# Side-chain replacements in a nanobody against a LytTR regulator

Target, a LytTR family transcriptional regulator DNA-binding domain-containing protein from Emticicia: MEANLTIENTLVHVGGRKKLPTRNIINMDADENYTIITMNTGQKIIVATTLKKIEAKVTDFKNFVRVNKSTILNTDYARLHENTFVLPDKRVVEFSRRKWKKFQTTIAQQAS

Starting nanobody: EVQLAESGGGLVEPGGSLRLSCAASGRISSILNAGWGRQAPGKQRELVATIGLFGGTDYVDSVKGRFTISRDNAKNTVYLQMNSLKPEDTAVYYCNANVVLGDGSSYDSWGQGTQVTVSS

Structure prediction before any mutation:
Amino acid sequence: MEANLTIENTLVHVGGRKKLPTRNIINMDADENYTIITMNTGQKIIVATTLKKIEAKVTDFKNFVRVNKSTILNTDYARLHENTFVLPDKRVVEFSRRKWKKFQTTIAQQAS
Amino acid sequence: EVQLAESGGGLVEPGGSLRLSCAASGRISSILNAGWGRQAPGKQRELVATIGLFGGTDYVDSVKGRFTISRDNAKNTVYLQMNSLKPEDTAVYYCNANVVLGDGSSYDSWGQGTQVTVSS
Repeated sequence: MEANLTIENTLVHVGGRKKLPTRNIINMDADENYTIITMNTGQKIIVATTLKKIEAKVTDFKNFVRVNKSTILNTDYARLHENTFVLPDKRVVEFSRRKWKKFQTTIAQQAS
Repeated sequence: EVQLAESGGGLVEPGGSLRLSCAASGRISSILNAGWGRQAPGKQRELVATIGLFGGTDYVDSVKGRFTISRDNAKNTVYLQMNSLKPEDTAVYYCNANVVLGDGSSYDSWGQGTQVTVSS
């Protein structure tokens, strides 16, 4: 039952020979065949790696959630409101129907 | 409805410590993100520490190394351990939480605040 999957200084390889600290990533957005990664510093990093490939690399970190086709976000930075997350820059990201159902199951398991 | 109750504030000398608590009540299924903000007289409220559902923490630079946020999900409670307190930490401290109720609805709520005064 150890919740040690989110290590504060753990690096993830995101493509383009870049390794980024997981705790500093706010969100990642698909842009055609690229992914735009937004850091907590405000820096945006563009990598030639699809969101699907990055999702596979972050699947062991429970703080990252694939919300829809376009966005993975770090739940540590986002606020849940209905079926949306609100990011620090006030951007609203809506869950796809399937991803919303999956997320609801995840948070229900935490309440027990 | 969801209510957040802060406690643990008070008067302390520079270099001292305080531990703030924030208990969430109501029909709470879970607390997602939580945090502590503070508001000094004549200033805007600022978030100083946050903690995510899975334990990720973040701090503003002025409190790093001195403040520690933690949470007890079984008690629906969030804590702020404040060490090495300075006069500039004097403020009303407010708990903030994004909570999910048993019916699946979610709220972003602030508490009423607790006064922290650091003065010799």

Numbering is sequential along each chain. The target site spans a strand bearing Arg79 and Leu80, loops bearing Lys62, Asn63 and Thr75 to Ala78, and a helix bearing Ile107, Gln110 and Ala111. All structures and binding effects here are computed, not measured, and may be mistaken. Each mutant is built on and compared with the working design, the best so far.

## G52L

What does leucine do at binder position 52, in CDR2? G52L is predicted to impair binding severely. Gly52 only grazes target Asp76, and the mutant has no reliable pose, perhaps because a side chain lacks room here.

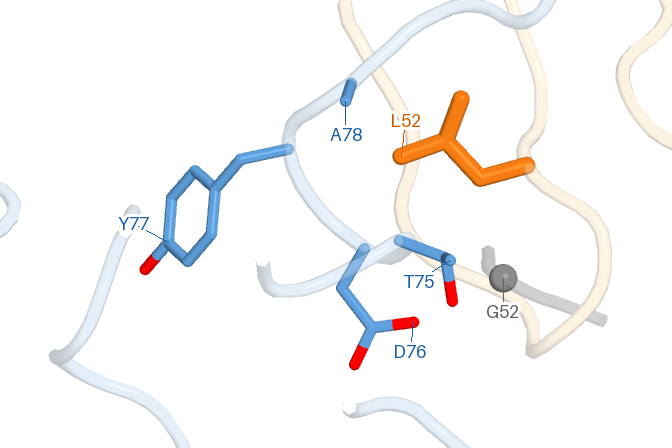
G52L near target Thr75 to Ala78, with the old side chain gray, the new one orange and target residues blue. These views use one predicted model apiece and draw its polar contacts as dashes; the text goes by what most predictions agree on, which may be fewer bonds.

## G52Q

How does polar glutamine fare there? G52Q is a far poorer predicted binder. An amide could in principle hydrogen-bond to target Asp76, but no dependable pose emerges.

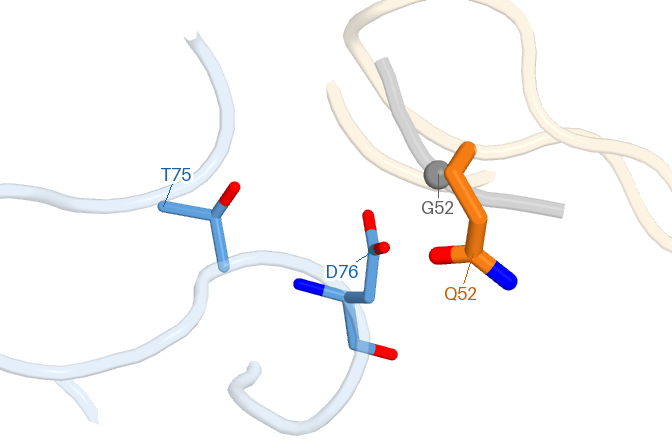
G52Q near target Thr75 and Asp76.

## F54L

Can leucine stand in for the binder's Phe54 in CDR2? Predicted affinity is much lower with F54L. The ring lies against target Lys62 and Asn63, whereas the mutant cannot be placed reliably. A broad, flat face may suit that surface.

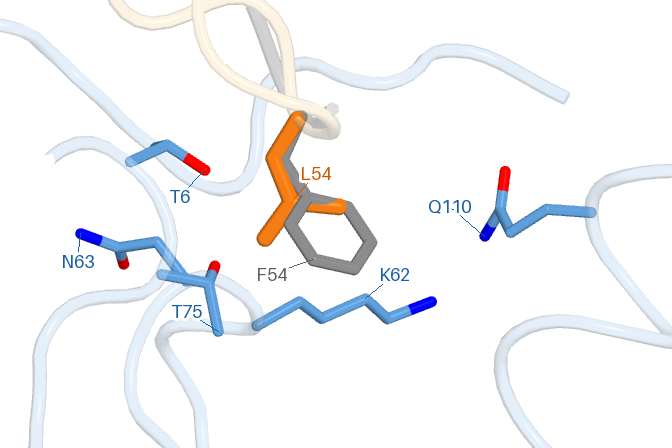
F54L, overlaid on the earlier pose, near target Lys62, Asn63 and Gln110.

## S106F

What follows from a ring at binder position 106, in CDR3? S106F is predicted to impair binding. Ser106 touches target Leu80 and hydrogen-bonds to the backbone of Leu80 and Glu82; phenylalanine keeps only the packing. Binder Leu32 gains target Ile107, but binder Asn33 and Asn98 lose their packing against target Arg79.

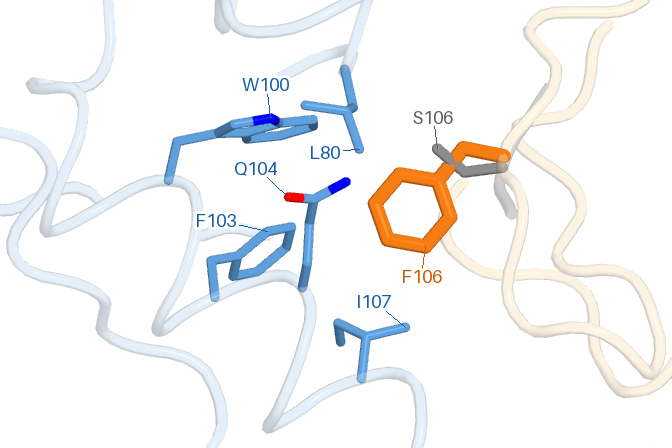
S106F near target Leu80 and Trp100, with the old binder overlaid on the new pose.

## G52N

How does a short amide do at binder position 52? G52N gives much lower predicted affinity. Glycine's glancing contact with target Asp76 gives way to no trustworthy pose, again suggesting crowding.

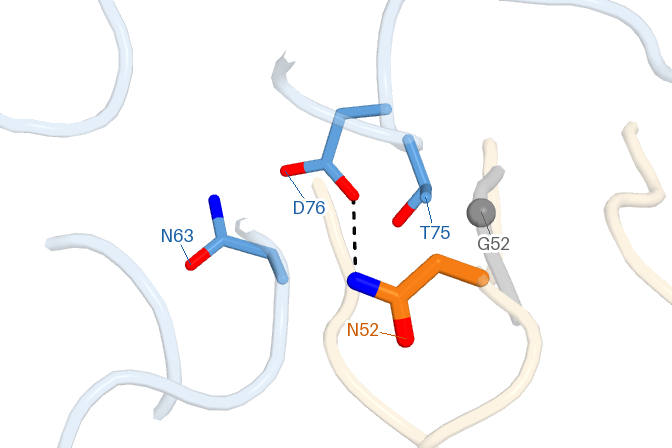
G52N near target Asn63, Thr75 and Asp76.

## G52Y

And tyrosine in place of the binder's Gly52? G52Y is a far poorer predicted binder. No convincing complex forms, as might be expected if space beside target Asp76 is tight.

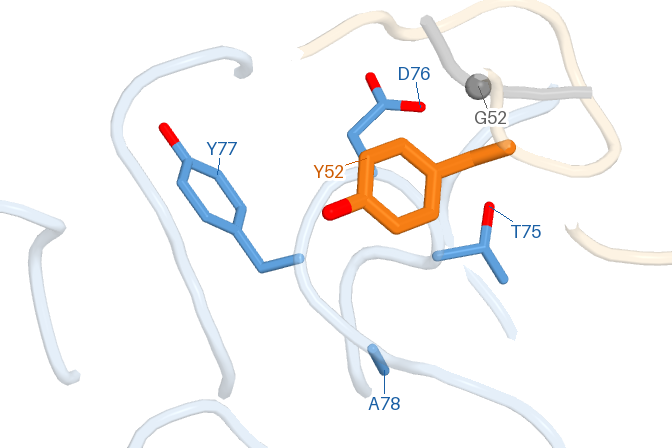
G52Y near target Thr75 to Ala78.

## N98Y

What happens when the binder's Asn98, in CDR3, becomes tyrosine? N98Y is predicted to impair binding greatly. Asparagine nestles against target Arg79 and Leu80 and hydrogen-bonds to the Leu80 backbone. The mutant has no settled pose; its ring may not fit so near the strand.

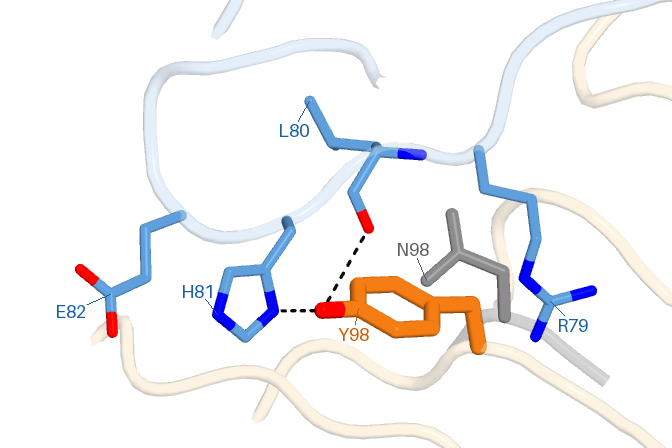
N98Y near target Arg79 to Glu82.

## S29T

What does an added methyl do at binder position 29, in CDR1? S29T is predicted to improve binding and joins the working design. Both residues merely brush target Ala111, so the local contact does not explain the gain. Elsewhere, binder Leu32 meets target Ile107, binder Phe54 meets target Thr106, and binder Asp58 forms a salt bridge with target Arg23. Threonine may subtly reseat the loops.

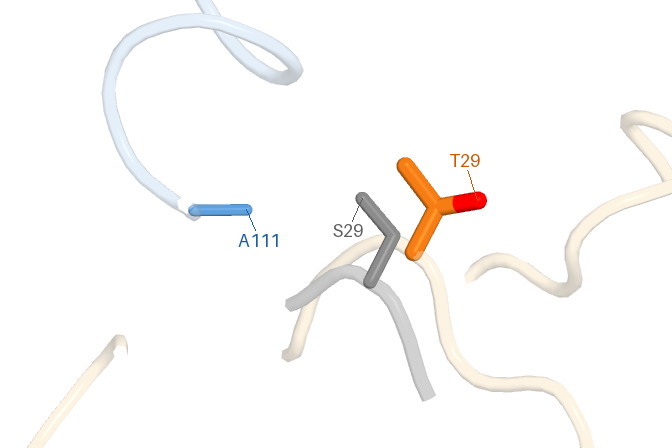
S29T near target Ala111.

## S30I

How does isoleucine fare at neighboring binder position 30? S30I is a better predicted binder and is carried forward. Serine scarcely reaches target Ile107, while isoleucine rests against target Gln110 and Ala111. The larger nonpolar side chain probably covers more of the helix.

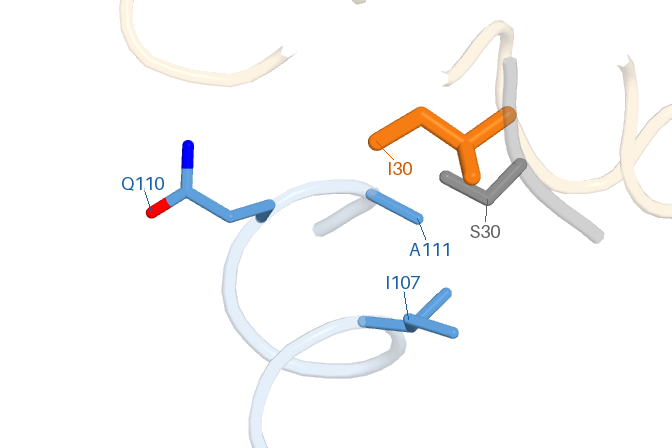
S30I near target Ile107, Gln110 and Ala111.

## N98I

Can isoleucine replace the binder's Asn98? Predicted affinity is far lower with N98I, and no reliable pose remains. This branched hydrocarbon has no amide to offer the backbone of target Leu80.

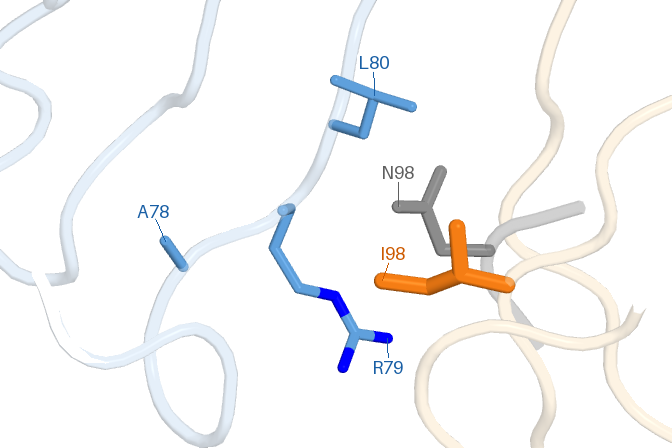
N98I near target Ala78, Arg79 and Leu80.

## S106H

What about a polar ring at binder position 106? S106H is predicted to impair binding sharply. Histidine touches target Leu80 and Trp100 but loses serine's hydrogen bonds to the target backbone, and binder Asn98 stops packing against target Arg79. New contacts, from binder Thr29 to target Ala111 and from the binder's Gly56 backbone to target Asp76, apparently cannot compensate.

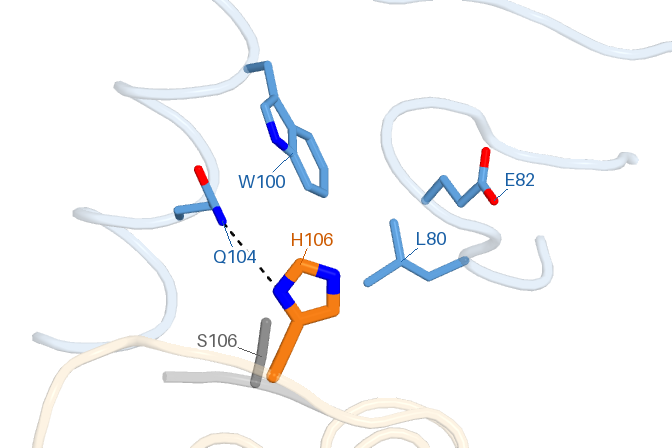
S106H near target Leu80, Glu82 and Trp100, with the old binder overlaid on the new pose.

## N98L

How does leucine, close to asparagine in shape, do at binder position 98? N98L is a much poorer predicted binder. It yields no dependable pose, suggesting that shape alone cannot replace the hydrogen bond to target Leu80.

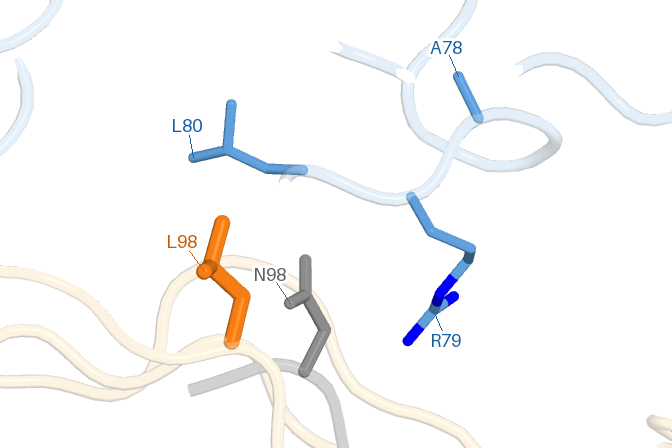
N98L near target Ala78, Arg79 and Leu80.

## N98Q

What if the binder's amide at 98 is lengthened by one carbon? N98Q lowers predicted affinity. Glutamine preserves asparagine's packing and its hydrogen bond to target Leu80, but the neighbors suffer. Binder Asn96 loses its hydrogen bond to target Arg79, and binder Ser106 loses its packing against target Leu80 and its bond to target Glu82. The extra length probably unsettles CDR3.

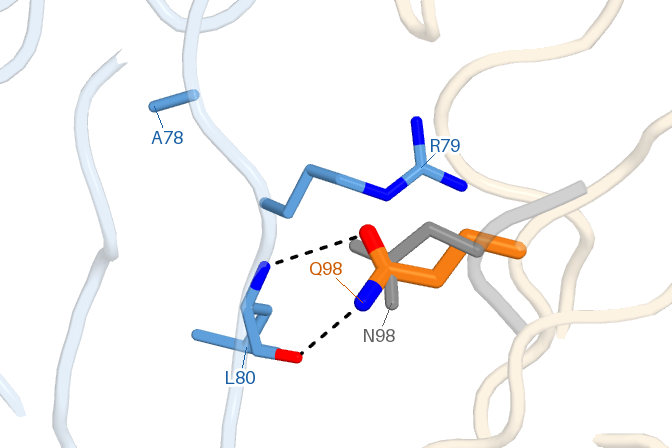
N98Q near target Ala78, Arg79 and Leu80.

## F54D

What does a negative charge do at binder position 54? F54D is predicted to impair binding. Phenylalanine lies against target Lys62, Asn63 and, in the working design, Gln110; aspartate instead sits near the like-charged target Asp76. The pose moves, with binder Leu53 reaching target Lys62 and binder Ile30 leaving target Gln110. Losing the ring probably hurts, as with leucine, and repulsion may contribute.

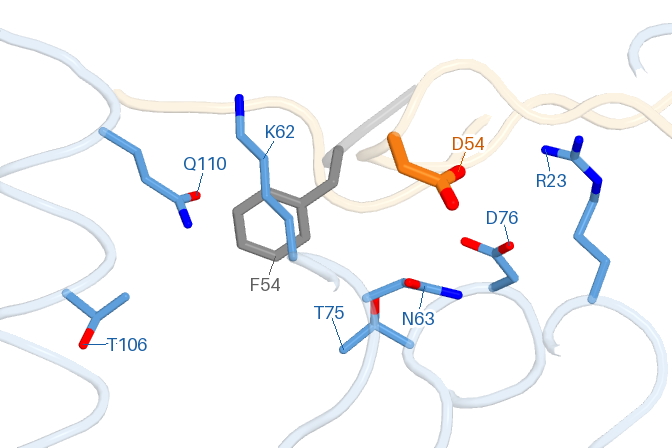
F54D near target Lys62, Asn63, Asp76 and Gln110.

## G52N

How does G52N fare now that the binder carries Thr29 and Ile30? Predicted affinity is lower, though the drop is milder than before. Asparagine now hydrogen-bonds to target Asp76, which glycine only skims. The contacts do not explain the loss; glycine's small size or backbone freedom may be worth more than that bond.

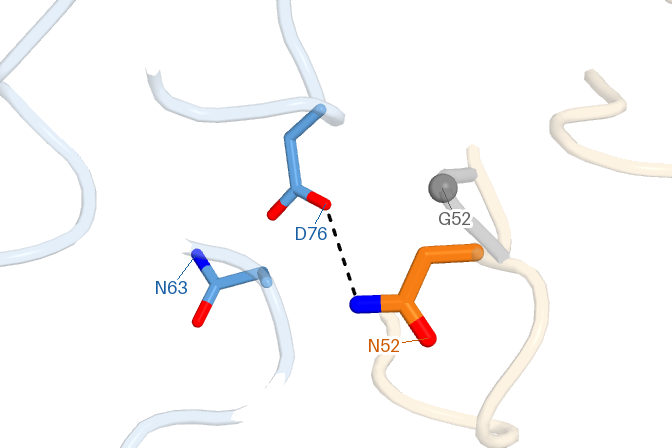
G52N near target Asn63 and Asp76.

## N33I

What comes of replacing the binder's Asn33, in CDR1, with isoleucine? N33I is predicted to improve binding and enters the working design. Asparagine hydrogen-bonds to the backbone of target Thr75 and Ala78 and touches Arg79. Isoleucine gives up those bonds and packs against target Tyr77 and Arg79. The binder also shifts, letting the backbone of its Leu53, Phe54 and Gly56 hydrogen-bond to target Asp76. Nonpolar packing and the repositioned CDR2 plausibly outweigh the loss.

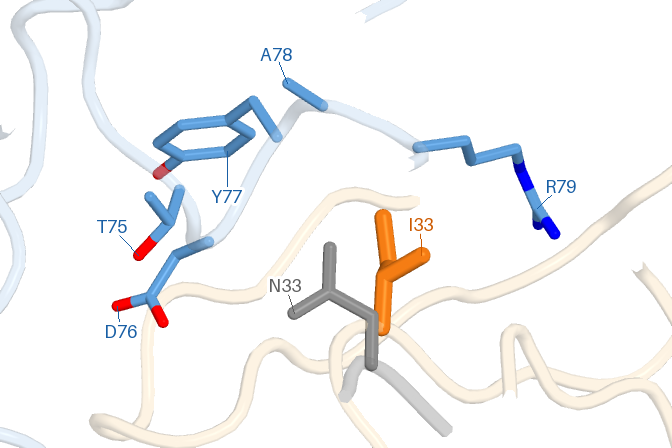
N33I near target Thr75 to Arg79.

## N98F

How does phenylalanine do at binder position 98? N98F is a far poorer predicted binder. Asn98 still touches target Arg79 and bonds to the Leu80 backbone, whereas the mutant finds no credible pose. The ring adds bulk and removes the amide, and either could be responsible.

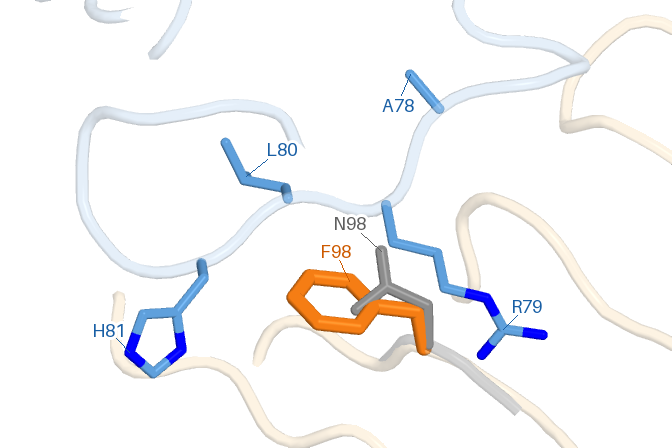
N98F near target Ala78 to His81.

## What the target wants from a binder

The best design overall combines S29T, S30I and N33I: EVQLAESGGGLVEPGGSLRLSCAASGRITIILIAGWGRQAPGKQRELVATIGLFGGTDYVDSVKGRFTISRDNAKNTVYLQMNSLKPEDTAVYYCNANVVLGDGSSYDSWGQGTQVTVSS

Its modelled interface is confident, and its predicted affinity is far higher than that of the starting nanobody.

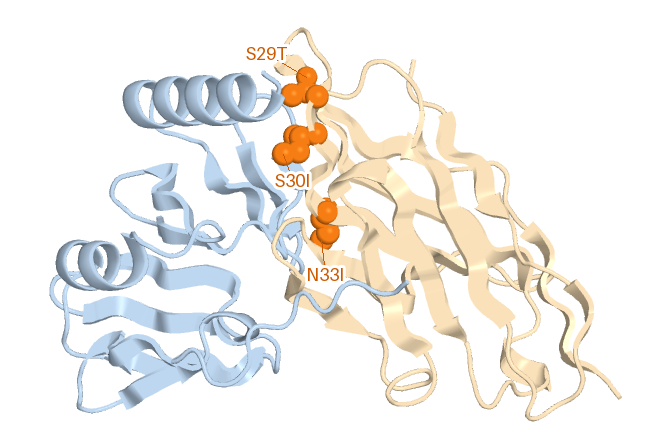
The final complex, with the target pale blue, the binder pale orange and side chains that differ from the start as orange spheres.

Along the target's strand, the predictions favor small polar side chains in CDR3. Binder Asn98 and Ser106 hydrogen-bond to the backbone of target Leu80, while target Arg79 takes a hydrogen bond from binder Asn96 and a salt bridge from binder Asp108, both untested positions. Rings at 98 or 106 are disfavored, as are aliphatic groups or a longer amide at 98.

In CDR2, the predictions favor glycine at 52 and phenylalanine at 54, with the ring against target Lys62 and Asn63 and the loop's backbone bonded to target Asp76. Side chains at 52, and leucine or aspartate at 54, are best avoided.

In CDR1, they favor branched residues with more nonpolar surface: binder Thr29 against target Ala111, and binder Ile33 against target Tyr77 and Arg79, beside the unchanged Leu32 on target Leu80. Isoleucine is also preferred at binder position 30, although its helix contacts are not evident in the final pose.